Scientist: The target is an acyltransferase from Verrucomicrobiota, with this sequence: MGDNGQCTIGDFTLLNGALIMAEDRIEIGSYCLVSWNVGLADSDFHPLEPAQRLIDAQALAPYFKNRPGRPTLKTAPVKICDNVWIGMNAVVTKSVEPNVVVAGNPATVVKQFDRRGHGVRRDEFHC

The starting minibinder is: RLTVRGRRLRPEDPDRIRRAGGREALLAASPDLVVEVRASPDMPPHDARAFAYPEPGSDYEIVIADLVLANGSLVRIRFRARRPR

Predicted complex (target, then binder):
Amino acid sequence: MGDNGQCTIGDFTLLNGALIMAEDRIEIGSYCLVSWNVGLADSDFHPLEPAQRLIDAQALAPYFKNRPGRPTLKTAPVKICDNVWIGMNAVVTKSVEPNVVVAGNPATVVKQFDRRGHGVRRDEFHC
Amino acid sequence: RLTVRGRRLRPEDPDRIRRAGGREALLAASPDLVVEVRASPDMPPHDARAFAYPEPGSDYEIVIADLVLANGSLVRIRFRARRPR
């Protein structure tokens, strides 16, 4: 990860074949379950603005004469808070609050864990 | 706590260059990535196998490393890094 990219993983977190694409920073908390074939990314890796898309396509084309440089990638750090379950094949591109299950591409919250009435105190479950 | 970072290993080790079939082959196949895995701040990093290839149209290379963590987790990390001089 040379100049910029970093990934951190908290204690008691299990990852089953996750792909982490950290251009800037991806932080994964503690007590997380990252299911099979999950992707985590802190960038789209390509621009959306049409003129920049053209420049990017030309920069990446192997045959293009006078290829320009790639546009600067946009990034935003992604924080997966404590006690998050990421479902199989999910793609996470935004931070996730603690104590939830997320699924899908893009991943969204599909369930919240019950933190009341169970008698278990976990003050470490933060963002 | 685990921290995962990619760092290019130096290509100047003659035995690594020779075994890979030359400096260009070493850099193309598994150039110099040190992936730091730390359980605490006091533990030294250890090396992981990685490969890198040039990103077209930039001063960056794309680095990919597969890690098996101490608890059995399997992670593939992908970064971009500026080419060393």

Colleague: Every structure and outcome here comes from computation, and none from measurement.

Scientist: I wonder whether V4M makes this a weaker binder.

Colleague: Not weaker, just equivalent in the prediction. The binder's Val4, in its first strand, makes a backbone hydrogen bond with target Cys7. Methionine keeps it and also rests against target Cys7 and Ile9, to no evident benefit. Val4 stays.

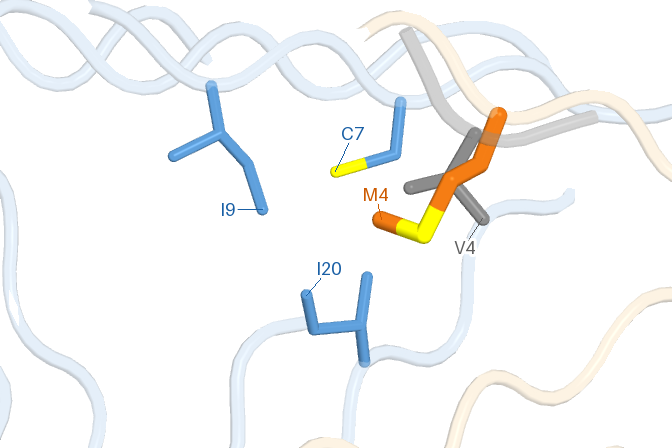
V4M beside target Cys7, Ile9 and Ile20, with the old side chain gray, the new one orange and target residues blue. Dashes in these pictures mark polar contacts in a single prediction; the discussion ignores those that don't recur across predictions.

Scientist: Following G6P and Y60R, how does the binder compare with the baseline, our best design so far?

Colleague: It is predicted to bind far better. In the first strand, binder Gly6 only grazes target Met1, whereas proline sits against target Asn4. In the fifth strand, binder Tyr60 hardly reaches target Asp3, whereas arginine forms a salt bridge with target Glu23. The binder's Ile77, Phe79 and Arg80 also gain contacts with target Ile20, Gln6 and Phe45, respectively. Backbone stiffening and charge pairing could each help, but this variant cannot separate them. It becomes the baseline.

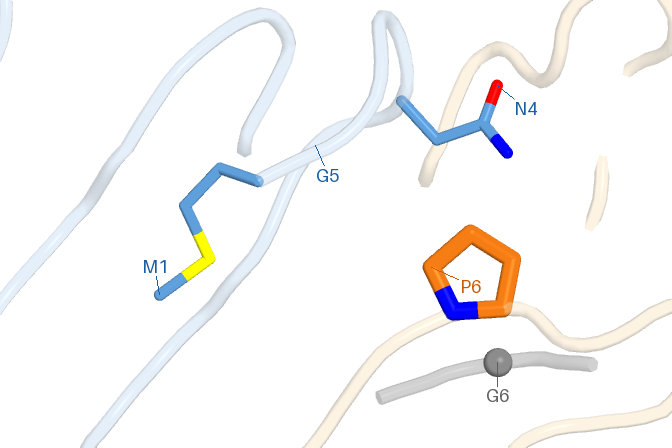
G6P with target Met1, Asn4 and Gly5.

Scientist: I'm thinking about V4K. Worth it?

Colleague: Probably not; binding is predicted to fall sharply. Lysine loses valine's backbone bond to target Cys7, and the binder shifts. Its Arg1 and Leu2 also lose their hydrogen bonds to target Asp11 and Ile9. Since valine and methionine both fit, a charge is probably unwelcome in this nonpolar spot. We keep Val4.

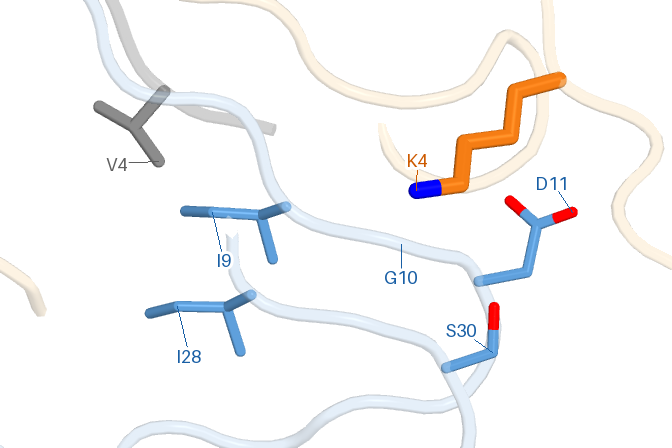
V4K near target Ile9, Gly10 and Asp11, with the old binder laid onto the new pose.

Scientist: Can you tell me whether E55L weakens binding?

Colleague: Yes, the modelled binder is much weaker. Glu55, in a binder loop, lies against target Arg70 and forms a salt bridge with it. Leucine cannot pair with that charge and finds no lasting contact. Nearby binder Gly57 loses its backbone bond to the same arginine, suggesting that glutamate helps anchor the loop. Glu55 stays.

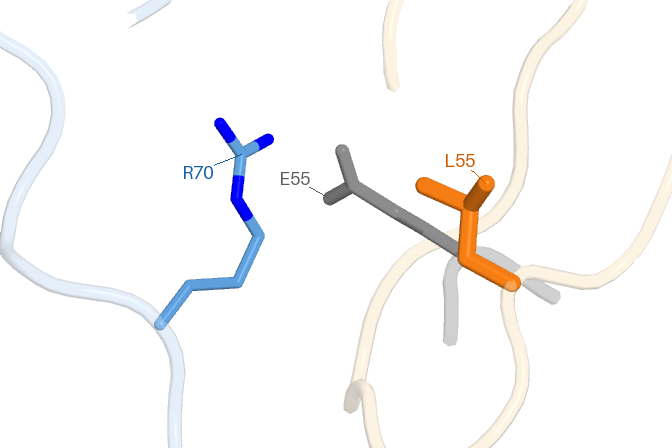
E55L with target Arg70.

Scientist: After R60A, how does the binder compare with the baseline?

Colleague: It is expected to bind comparably. Alanine gives up the salt bridge to target Glu23, while binder Phe79 picks up a contact with target Cys7 and binder Arg82 bonds to the backbone of target Asp3. The bridge therefore looks dispensable, and the earlier gain may owe more to the binder's Pro6 or to removing its tyrosine. The baseline keeps Arg60.

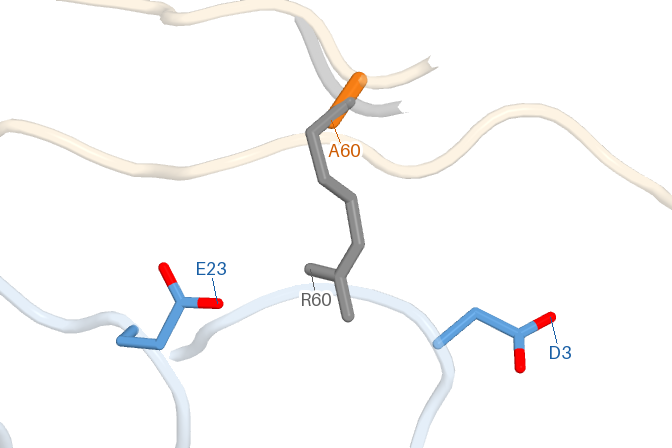
R60A with target Asp3 and Glu23.

Scientist: Would L74S be worth making?

Colleague: Probably, yes. A gain in binding is predicted. Leu74, in the binder's sixth strand, makes backbone bonds with target Leu15, Gly17 and Ala18, and leans on target Gly17 and Trp36. Serine keeps those bonds and trades the packing for a hydrogen bond to Gly17's backbone. A polar side chain may suit this stretch of target backbone better than a greasy one. Ser74 joins the baseline.

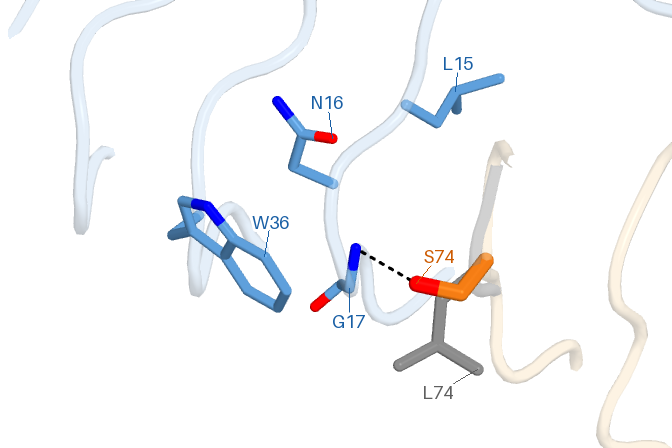
L74S with target Leu15, Asn16, Gly17 and Trp36.

Scientist: I wonder whether R1Y and L2W together make a weaker binder.

Colleague: Yes, weaker by the prediction. At the binder's tip, Tyr1 keeps the backbone bond to target Asp11 but loses arginine's contact with target Thr8. Binder Trp2, like leucine, pairs with target Ile9 through the backbone and rests against it. The lost contact or the added aromatic bulk might be responsible, but neither replacement can be singled out. Both are dropped.

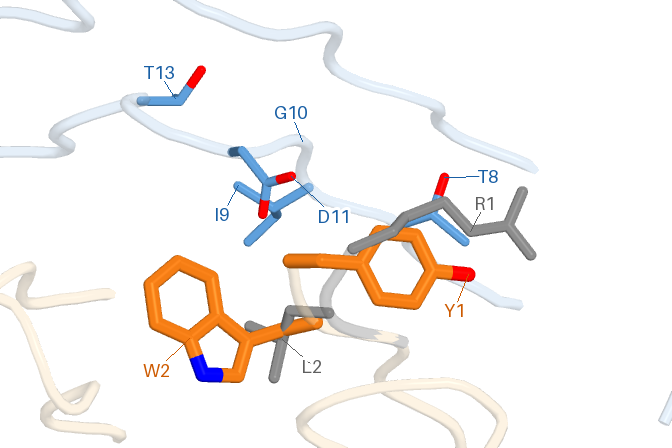
R1Y and L2W with target Thr8, Ile9 and Asp11.

Scientist: With E55D and R78P, how does binding compare with the baseline?

Colleague: It is computed to be far worse. Binder Asp55 keeps the negative charge but loses the salt bridge to target Arg70, perhaps because it is shorter. In the sixth strand, binder Arg78 makes backbone bonds with target Ile20 and Ala22. Proline, which has no amide hydrogen to donate, loses both and bonds to target Met1 instead, while touching target Leu19 and Met21. The whole binder shifts. Either replacement could do the damage, and neither is kept.

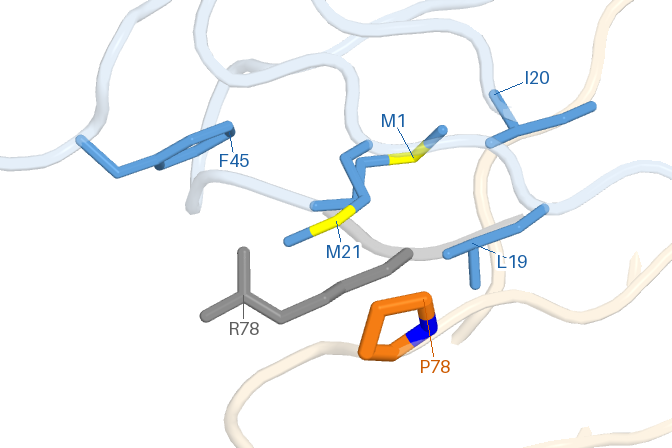
R78P with target Met1, Leu19, Ile20 and Met21.

Scientist: I'm considering A25V. Is it worthwhile?

Colleague: Probably, yes; binding is predicted to improve. Neither alanine nor valine at this position in the binder's second strand holds a contact with the target, and binder Arg1 loses its contact with target Thr8, so the contacts don't explain the gain. Valine generally favors strands and might steady the fold, but that is a guess. Val25 is carried forward.

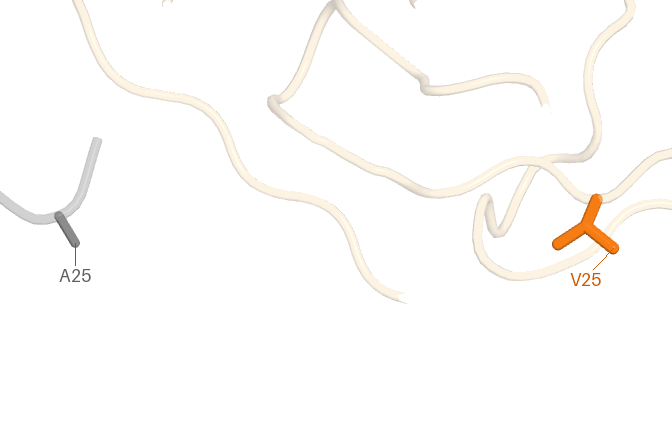
A25V with the old binder laid onto the new pose and no target residue close enough to draw.

Scientist: Might R78V make the binder weaker?

Colleague: Not weaker, just about equal as modelled. Like arginine, valine makes the backbone bonds with target Ile20 and Ala22 and lies against target Met21. This suggests that the position needs strand pairing and some packing more than a positive charge. With no gain, Arg78 stays.

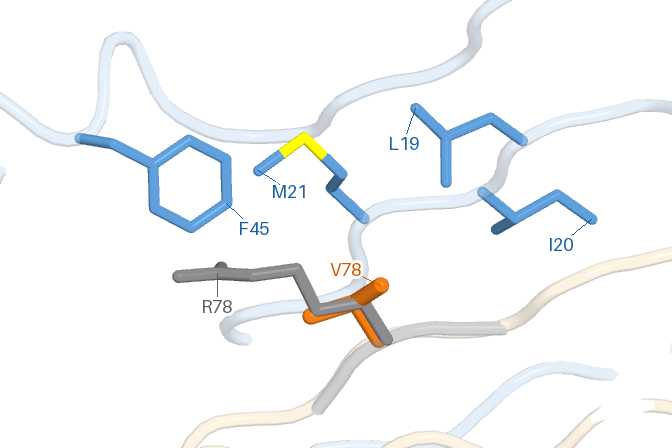
R78V with target Leu19, Ile20, Met21 and Phe45.

Scientist: Following P6N and R76K, where does the binder stand against the baseline?

Colleague: It is predicted to bind worse. Binder Asn6 still touches target Asn4 and even adds a hydrogen bond to it. In the sixth strand, binder Lys76 keeps arginine's backbone bonds with target Ala18 and Ile20 and its contact with target Leu19. Binder Arg82 stops resting on target Asp3, but that also happens with R78V at no cost. The contacts offer no clear cause, though proline's rigidity or arginine's broader tip might matter. The baseline is unchanged.

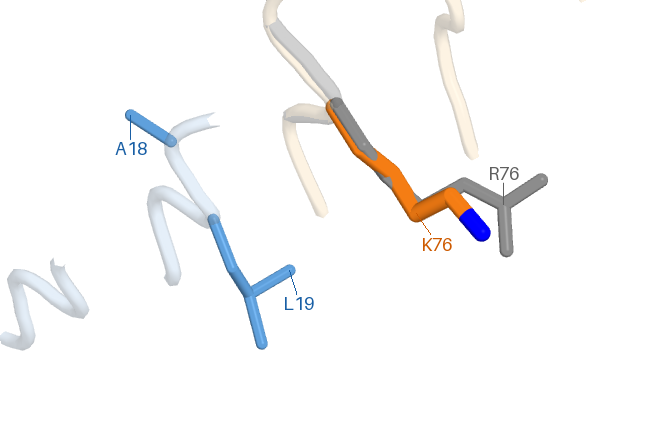
R76K with target Ala18 and Leu19.

Scientist: How about V68E with S74E? Worth it?

Colleague: Not for binding; no real change is expected. Binder position 68, in the fifth strand, has no stable target contact with either residue. Binder Glu74 keeps the backbone pairing with target Leu15, Gly17 and Ala18 but lacks serine's extra bond to Gly17. Unless the replacements offset each other, that bond is optional, and the benefit of L74S may come from exchanging leucine for something polar. Val68 and Ser74 stay.

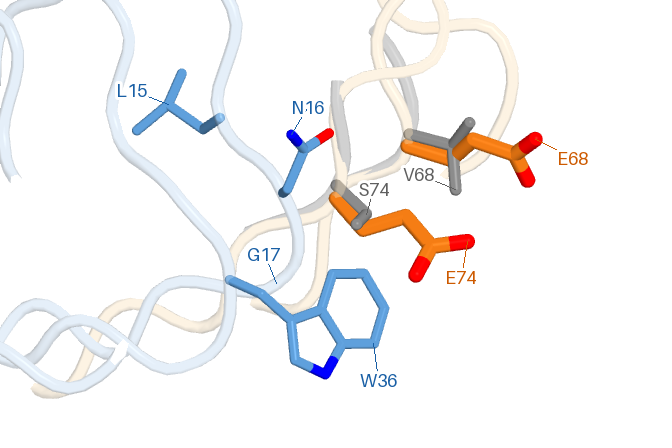
S74E and V68E, with target Leu15, Asn16, Gly17 and Trp36.

Scientist: Could you tell me if T3V weakens the binder?

Colleague: It doesn't; predicted binding is equivalent. Thr3, in the binder's first strand, lies against target Gln6 and Thr8, and the similarly shaped valine does the same. Threonine's hydroxyl therefore seems to contribute little. We keep Thr3.

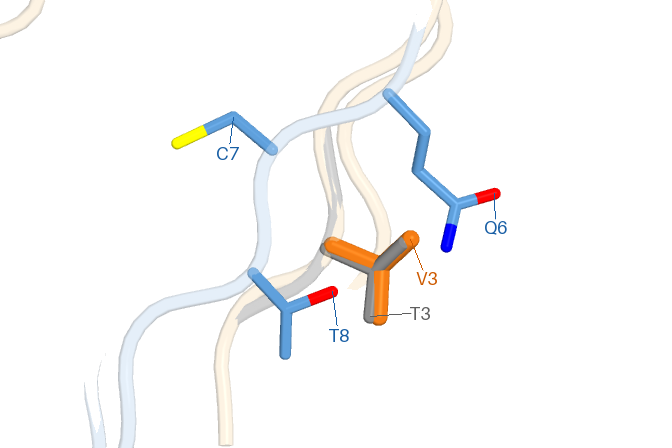
T3V with target Gln6, Cys7 and Thr8.

Scientist: How does the R82A variant compare with the baseline?

Colleague: Its computed binding is comparable. Arg82, in the binder's sixth strand, touches target Asp3 and forms a salt bridge with it, while its backbone bonds to target Asn4. Alanine retains only the backbone bond. The charge pair may add little because water competes for both partners. Arg82 remains.

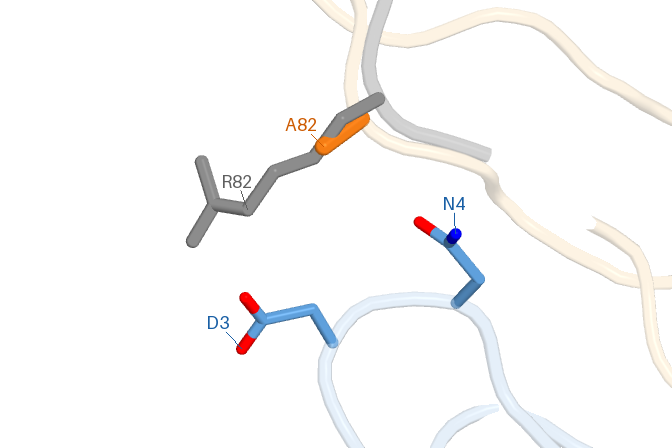
R82A with target Asp3 and Asn4.

Scientist: I'm thinking about L9R. Is there anything to gain?

Colleague: Not in binding, which is expected to stay about level. Position 9 lies in a binder loop, where neither leucine nor arginine keeps hold of the target, so the new charge apparently has no partner there. Leu9 stays.

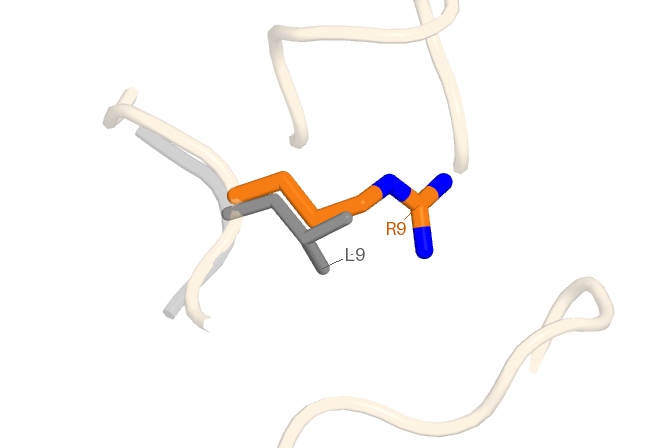
L9R, with no target residue near enough to draw.

Scientist: I wonder whether T3Q makes this a weaker binder.

Colleague: Not weaker, just equivalent in the model. Glutamine keeps threonine's contact with target Thr8 and loses the one with target Gln6. Together with T3V, this suggests that the position tolerates some variety in shape and polarity. Thr3 stays.

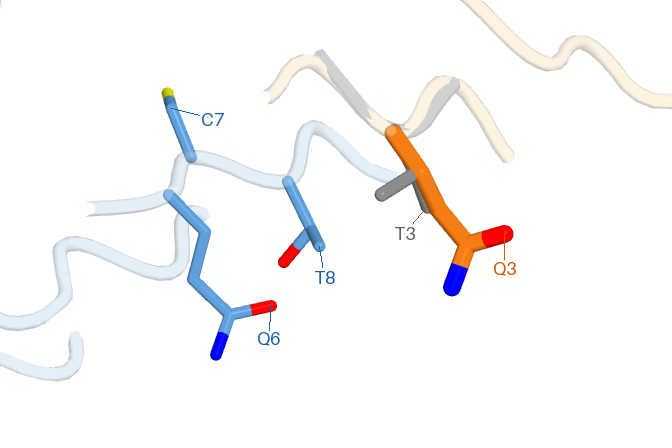
T3Q with target Gln6, Cys7 and Thr8.

Scientist: Which design comes out best overall?

Colleague: The one carrying G6P, A25V, Y60R and L74S. It is predicted to bind far better than the starting design, and its interface is modelled with confidence. Its sequence is: RLTVRPRRLRPEDPDRIRRAGGREVLLAASPDLVVEVRASPDMPPHDARAFAYPEPGSDREIVIADLVLANGSSVRIRFRARRPR

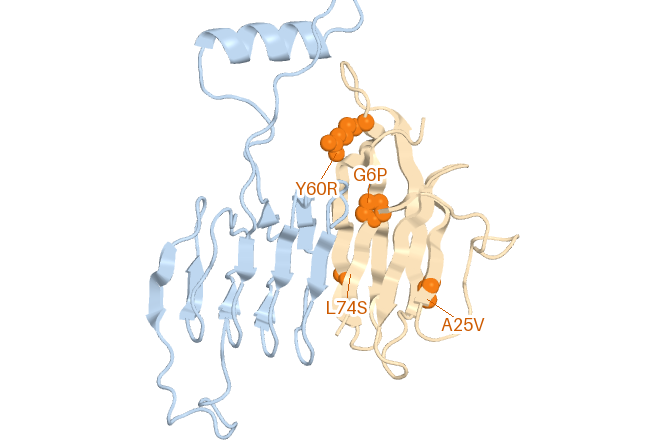
The final complex, with the target pale blue, the binder pale orange and the side chains that differ from the start as orange spheres.

Scientist: So what does this target want from a binder?

Colleague: The predictions favor backbone pairing along two binder strands. Leu2 and Val4 pair with target Ile9 and Cys7, while binder positions 74, 76 and 78 follow the target from Leu15 to Ala22. Between them, the binder's nonpolar Val75 and Ile77 cover target Ile20, with binder Phe79 against target Gly5, Gln6 and Ala22. In the binder loop, Glu55 supplies a negative charge long enough to reach target Arg70.

On the binder, they also favor a nonpolar side chain at 4, a polar one such as serine at 74, and a strand-compatible one such as arginine or valine at 78. Valine at 25 helps from outside the interface, and proline at 6 looks useful, though it is never changed alone. Positions 3 and 9 are tolerant, and the salt bridges from 60 and 82 each appear expendable.

They argue against lysine at 4 and leucine at 55. Less certainly, because these replacements come in pairs, they disfavor aspartate at 55 with proline at 78, aromatics at 1 and 2, and asparagine at 6 with lysine at 76. The largest predicted losses accompany broken strand pairing or a lost hold on target Arg70, so those are the features to protect first.